User: How can a small helical binder grip a site where aromatic rings sit among charged and polar groups, many of them on loops? The target is an Htaa domain-containing protein from Dietzia, possibly just one domain of it.

Target sequence: MGLSALAVPATAGAADLDCAPSEATYEVTGGSIKWGFKQSFRNYFYGFAHGTHTFDGVSFEGTDNATDGKYVWPVTAGTVDGPGSATASGEGSVNFNAHGGVLNTTISNPTVEIDGTAGVLKLDWEGNEFTTDEDAEPVKIGGEQVVAATFALPAASDFHAPGQITVTSPASVIGENFVPAFNNYPSGSALDPVTLVLDITATCEAAPGGDDGGDDDDDQGTSPEGIFGSLGTLFGSLGA

Starting minibinder: MTEEERRELEREIRKLEIEMGEAQVEYDRAEEKLKKYGPGYEEFKRKKKRVEEEGLKKLEELREKLKKQ

The two are predicted to dock like this:
Amino acid sequence: MGLSALAVPATAGAADLDCAPSEATYEVTGGSIKWGFKQSFRNYFYGFAHGTHTFDGVSFEGTDNATDGKYVWPVTAGTVDGPGSATASGEGSVNFNAHGGVLNTTISNPTVEIDGTAGVLKLDWEGNEFTTDEDAEPVKIGGEQVVAATFALPAASDFHAPGQITVTSPASVIGENFVPAFNNYPSGSALDPVTLVLDITATCEAAPGGDDGGDDDDDQGTSPEGIFGSLGTLFGSLGA
Amino acid sequence: MTEEERRELEREIRKLEIEMGEAQVEYDRAEEKLKKYGPGYEEFKRKKKRVEEEGLKKLEELREKLKKQ
């Protein structure tokens, strides 16, 4: 391909794909999951409650109590499940502590699942069950890979494209089983946008059938039908 | 300050912090219902700001008492 429509990182110096995008294997090699939970919660938590957070493998972007604030998890695993579908898992935790430890919630290891315009954010969490009894021992509650939020995207993404893709929802909606993790925001409450950044690489197997790549996705048009590829890449069974 | 007095002050601070958090949830719910073009939205925002400012002032006062001990 003479045109770099499916550009790889500069260090790849890679030849164009030897197959149609639908025929390549795609791997997730990194990225990040970014989510601020709820700006109004962060305003209360950092601003009023003087809450503290503790990170393990997590970073923060923006201002802690402002609309641009978000917790950032590195993506450590993922899959491209189809052209409009991907799954990504991050690692790390954020602990939230306020009210002398009455609020003591940890969220960790988020997973984002996207299928078309629909998205889900799952994560592990543990926290204290709410009680008005100041003398009661804390009761730990939580779950693994609980749906913390759902979201909708304005348009489907195309994950059959090597390189970096960024997907951002305009907002998210609290999951029913995540309601008790913080201030009991009711089901249906709006939460902050979810952002997924994915680093994707693509590889092709040897072309099955030998009539590969002769489609118009050849970059230069000097190819014979199905045998003679672009000038910039290895050509199928008839190189040179 | 005695240890009991200190614990009572800490309790008072925590109670006010929690009340501010509960108010924030209710304000978020009310804001969603009012929509930006509804009657009284600007008055709602002024009331919310005033309540938040009063709560912060009270918290500051209590926290200053705790620091002196």

Model: It has to cover the rings while giving partners to the polar groups it shields from water. All structures and binding effects here come from computation, not measurement.

The binder's first helix runs past target H99, E134, S40, K38 and Y185, while its second meets target F48 and H50. Each step changes the current lead, initially this starting design.

User: What does R14→Q + R29→E do to the binder?

Model: Predicted affinity decreases sharply. In the first helix, R14 rests against target H99 and R29 grazes target P186. The variant has no reliable modelled placement, so its contacts are unknown. Losing both positive charges and adding a negative one may disfavor binding near target E134 and D135.

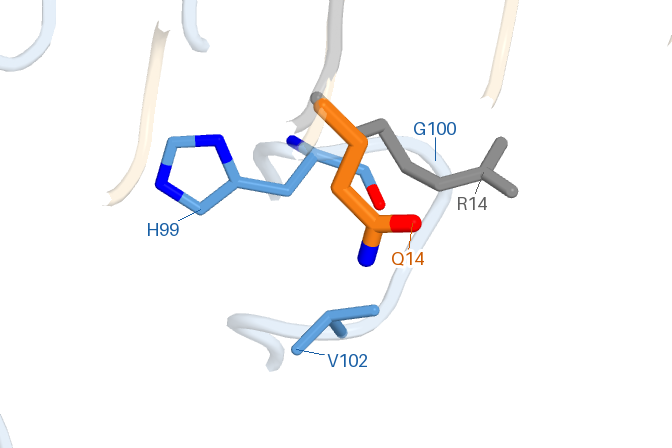
R14→Q near target H99, G100 and V102, overlaid on the lead's pose, with the old side chain gray, the new one orange and target residues blue. These views use one predicted model apiece and draw its polar contacts as dashes; the text follows the consensus of the predictions, so the two can differ.

User: What about I18→E + R63→Q?

Model: There is a large decrease in predicted affinity, and the binding mode becomes uncertain. Binder I18 lies against target H99, while R63, in the second helix, hydrogen-bonds to target H50 and the F48 backbone. Glutamate may be costly to bury, and glutamine may not reach arginine's partners. Either could be responsible.

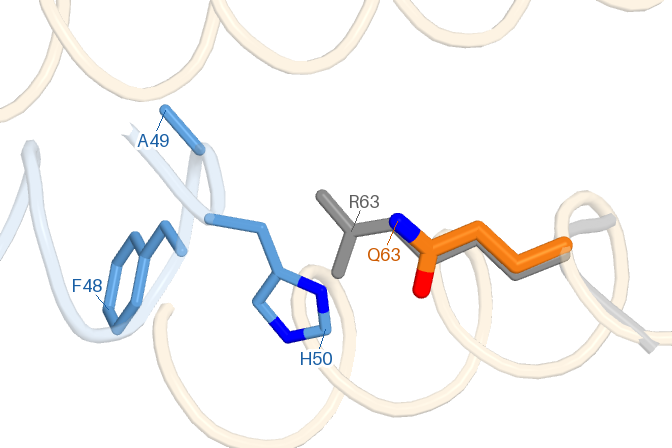
R63→Q overlaid on the lead's pose beside target F48, A49 and H50.

User: How does E17→L + R29→L + E32→R + R63→Q fare?

Model: Predicted affinity falls steeply, with no dependable complex to inspect. Binder E17 touches target A49 and hydrogen-bonds to H99, a bond leucine's side chain cannot make. Binder R63 is replaced again too. These seem likelier causes than changing R29 and E32, which only brush target P186 and A190.

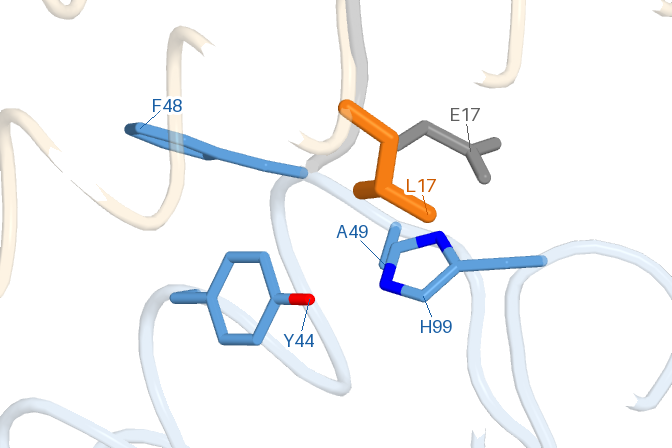
E17→L overlaid on the lead's pose among target Y44, F48, A49 and H99.

User: And I18→N + G21→V?

Model: This pair greatly decreases predicted affinity and leaves the pose unresolved. Binder G21, in the first helix, sits just within reach of target Y44 and N183, so valine may not fit. Asparagine also replaces the hydrophobic I18 surface facing target H99 with a polar amide.

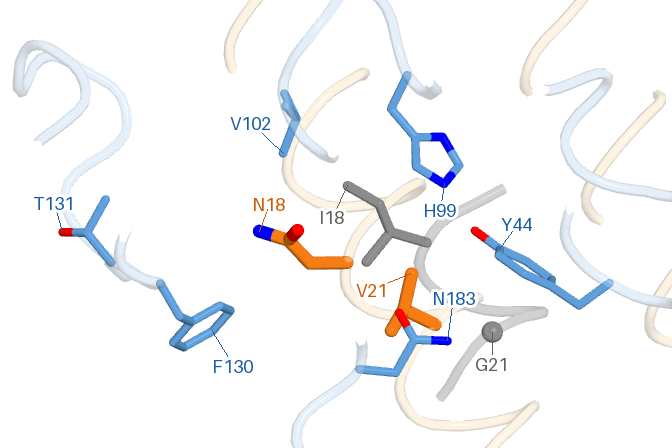
I18→N + G21→V near target Y44, H99, F130 and N183.

User: What happens with R11→I + E32→Y?

Model: Predicted affinity is much lower, and the binder cannot be placed reliably. Its R11 forms a salt bridge with target E134, which isoleucine cannot maintain. Farther along the helix, E32 only skims target A190. The missing charge pair is a plausible cause, though the bulky tyrosine could contribute.

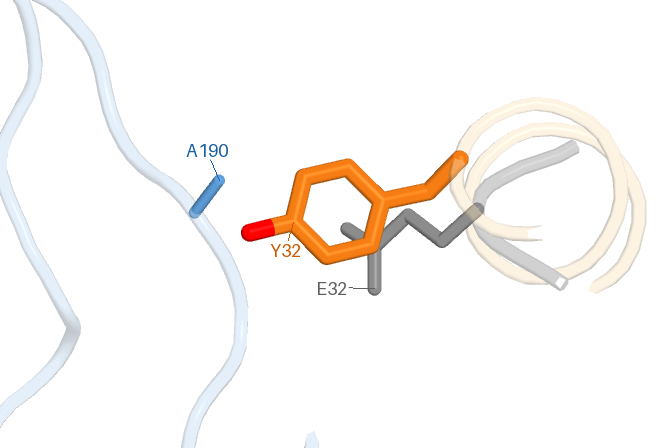
E32→Y overlaid on the lead's pose next to target A190.

User: What comes of K36→R + L59→P + E60→Y + L62→E?

Model: A large drop in predicted affinity, without a trustworthy pose. Of these binder residues, only L59 has a steady target contact, with F48. Loop residue K36 and second-helix E60 and L62 have none. Proline lacks the backbone NH that a helix relies on, so it may distort the segment covering that ring.

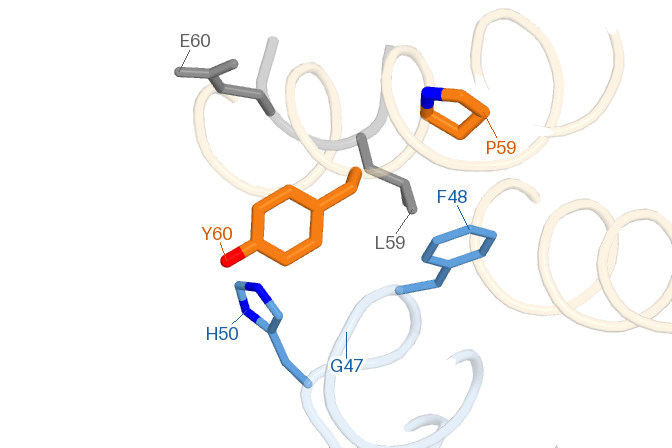
L59→P + E60→Y overlaid on the lead's pose near target G47, F48 and H50.

User: What does E22→V do?

Model: Predicted affinity increases. Binder E22, in the first helix, hardly reaches target F130, whereas valine packs against it. A compact hydrocarbon probably suits that ring better than a carboxylate does. Binder E17 also gains a backbone hydrogen bond with target Y44. This variant becomes the current lead.

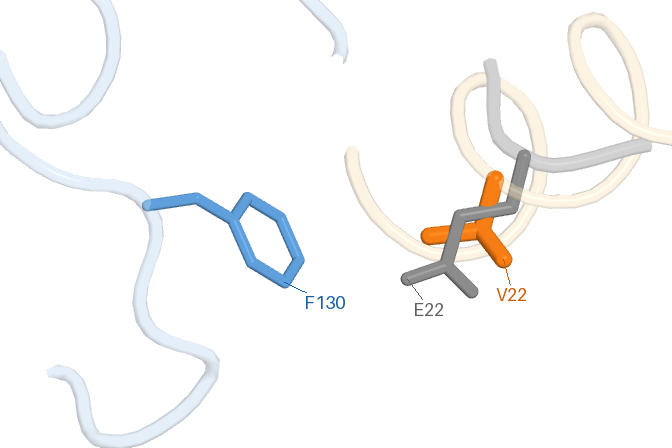
E22→V beside target F130.

User: And D28→Y?

Model: Predicted affinity decreases strongly, and no credible pose emerges. Binder D28, also in the first helix, makes a salt bridge with target K38 and a hydrogen bond to S40. Tyrosine removes the charge and adds bulk. Since this change stands alone, it suggests that a small acid suits the spot.

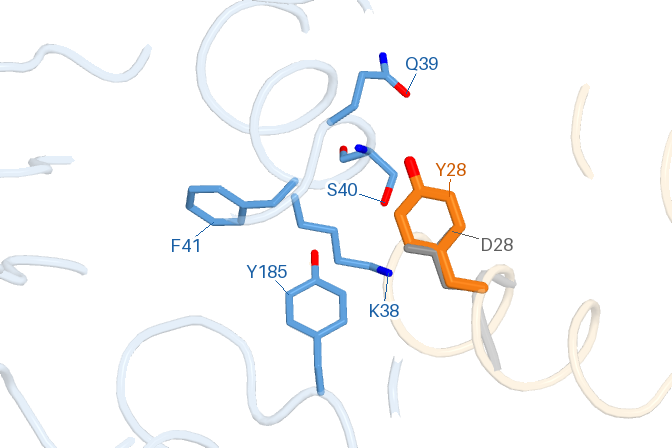
D28→Y overlaid on the lead's pose near target K38, S40, F41 and Y185.

User: How about R11→K + E17→I + V25→K + L59→F?

Model: This step brings a steep decrease in predicted affinity, and the new contacts cannot be read. Isoleucine cannot reproduce binder E17's hydrogen bond to target H99, and lysine puts a charge where V25 meets target N183 and Y185. Both could hurt, as could the changes facing target E134 and F48.

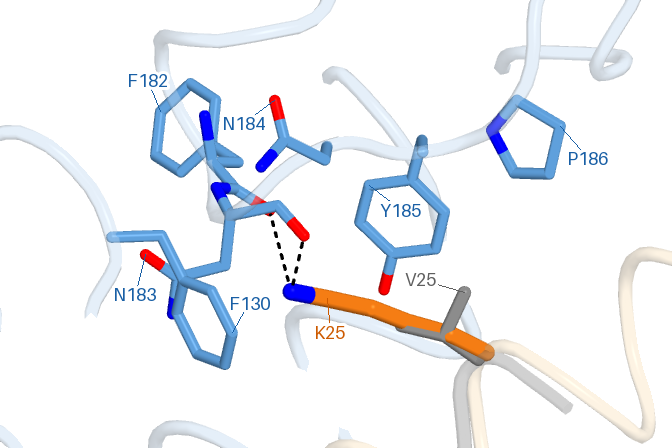
V25→K near target F130, N183, Y185 and P186.

User: What is the effect of Q24→T + R29→A?

Model: Predicted affinity increases, and both changes join the current lead. In the first helix, Q24 hydrogen-bonds to target S40 and Y185, while the shorter threonine nestles against S40 and Y44. Alanine gives up the packing that binder R29 has by now with target P186.

Elsewhere, binder L59 regains firm contact with target F48, but E17 loses its backbone bond with target Y44 and D28 its salt bridge with target K38. Better packing may outweigh those losses, though the contacts do not fully explain the gain.

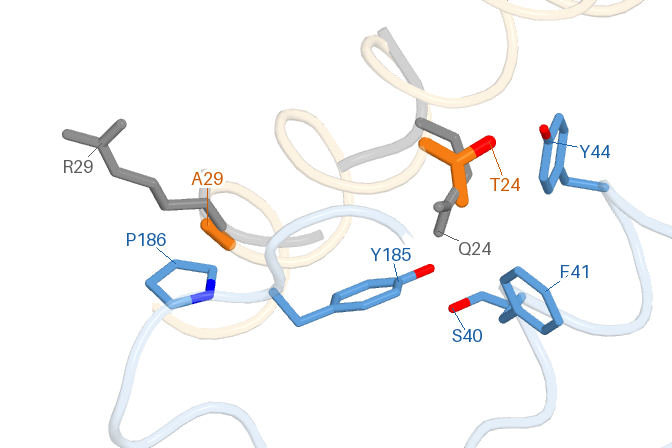
Q24→T + R29→A with target S40, Y44, Y185 and P186.

User: What about R14→I + K15→R + I18→M + G55→T?

Model: The result is an increase in predicted affinity, so the current lead takes all four. Binder I14 keeps contact with target H99 but loses R14's salt bridge to target E134. Binder R15 now pairs with that acid, where K15 had no steady partner. The longer, flexible M18 still touches target H99 and also reaches T132 and E134.

In the second helix, T55 meets target F48, where glycine made no steady contact. Binder D28 recovers its salt bridge with target K38, while R11 stops packing against target E134. Broader coverage probably helps, but no single change can take the credit.

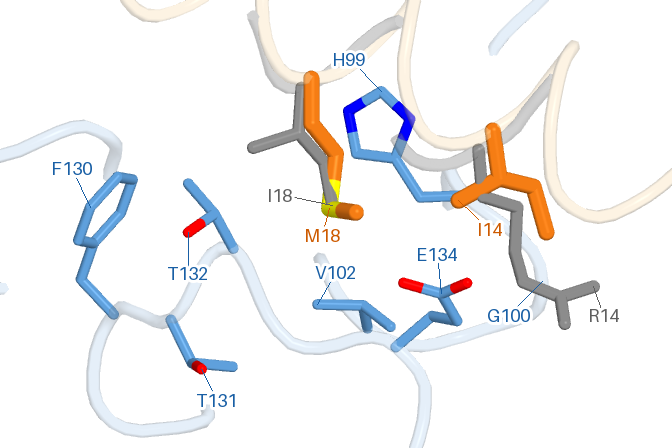
R14→I + I18→M near target H99, F130, T132 and E134.

User: How does V25→M + R63→Y turn out?

Model: Predicted affinity decreases greatly. Binder M25 keeps valine's contact with target Y185 and adds N183, and binder E17 gains a hydrogen bond to target H50. Binder Y63 still touches and hydrogen-bonds to that histidine, but lacks arginine's bond to the target F48 backbone. That loss may matter, or methionine may fit poorly despite touching more.

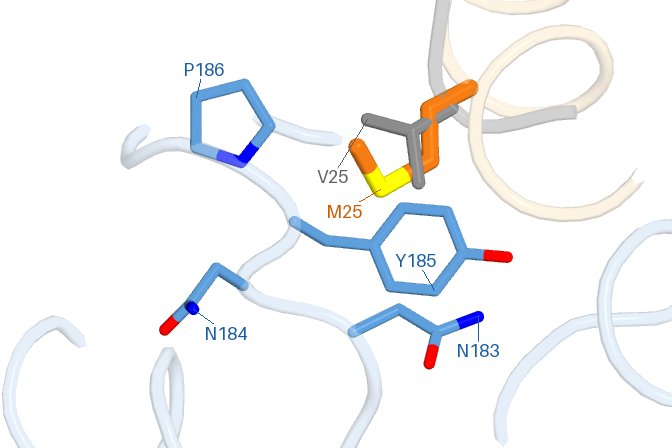
V25→M beside target N183, N184, Y185 and P186.

User: And E17→R + E32→Y?

Model: Predicted affinity drops far below the current lead's, with no settled pose. Arginine reverses the charge and lengthens the side chain where binder E17 meets target A49 and H99. That looks disruptive, but E32→Y, near target A190, also appears in an earlier losing step and cannot be cleared.

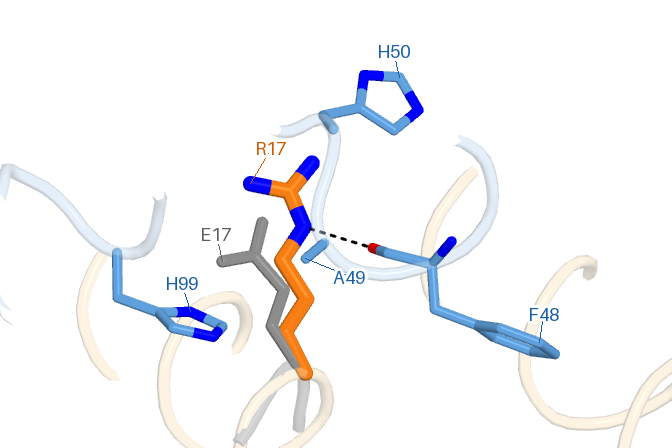
E17→R among target F48, A49, H50 and H99.

User: What does R11→K + E17→F + M18→Q + R63→Y give?

Model: A large decrease in predicted affinity, with the binder's placement in doubt. In the current lead, R11 pairs with target E134 and D135, and M18 spans target H99, T132 and E134. Lysine keeps the charge with less reach, and glutamine is more polar than methionine. The new rings may also upset the hydrogen bonding of binder E17 and R63.

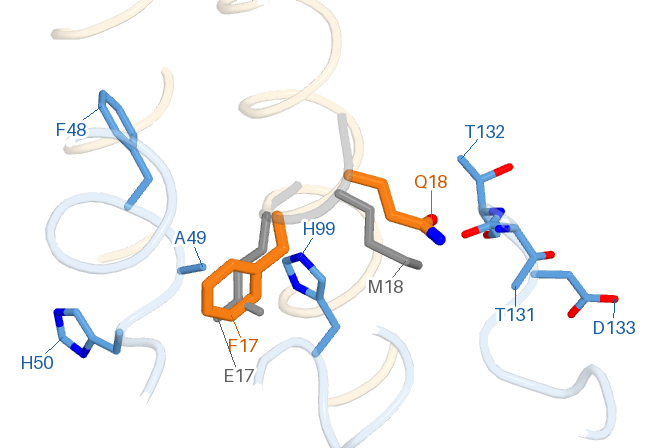
E17→F + M18→Q overlaid on the lead's pose near target A49, H50, H99 and T132.

User: What happens with M18→G + L56→I + L59→N + R63→Q?

Model: Predicted affinity decreases sharply, and the new interface is undefined. Glycine removes binder M18's side chain and may loosen the first helix. In the second, L56 and L59 cover target F48 while R63 bonds to its backbone, so the other changes could all weaken the hold on that residue.

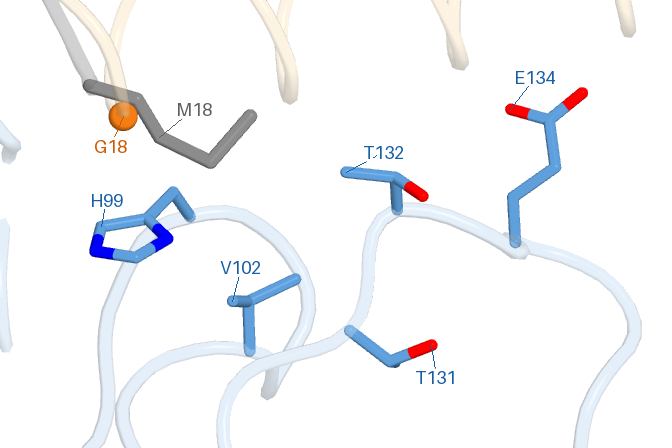
M18→G near target H99, V102, T132 and E134.

User: Which design is best overall?

Model: The one carrying R14→I + K15→R + I18→M + E22→V + Q24→T + R29→A + G55→T. Its predicted affinity is far above the start's, and its interface is modelled with confidence.

Final sequence: MTEEERRELEREIIRLEMEMGVATVEYDAAEEKLKKYGPGYEEFKRKKKRVEEETLKKLEELREKLKKQ

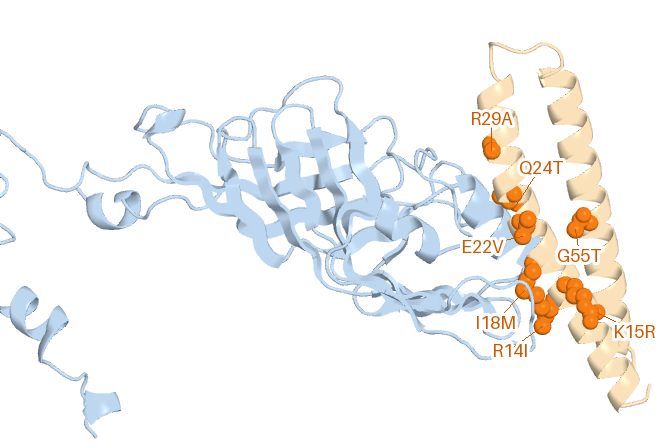
The whole final complex, with the target pale blue, the binder pale orange and side chains that differ from the start as orange spheres.

User: So what does this target want from a binder?

Model: The predictions favor largely nonpolar cover for its rings. Binder M20, T55, L56 and L59, together with E52, surround target F48, while binder I14 and M18 lie against target H99. Compact side chains suit the middle of the first helix, with T24 at target S40 and Y44, and V25 at target Y185. Binder V22 is the only gain isolated to one change, although its packing on target F130 is not among the final design's main contacts.

They also favor matched polar partners: binder D28 for target K38 and S40, E17 for target H99, R63 for target H50 and the F48 backbone, and R11 and R15 for the acidic loop around target E134.

They disfavor tyrosine at binder position 28. Less certainly, because these changes come in groups, they argue against replacing binder E17 or R63, enlarging G21, putting polar residues or glycine at position 18, and placing proline in the second helix.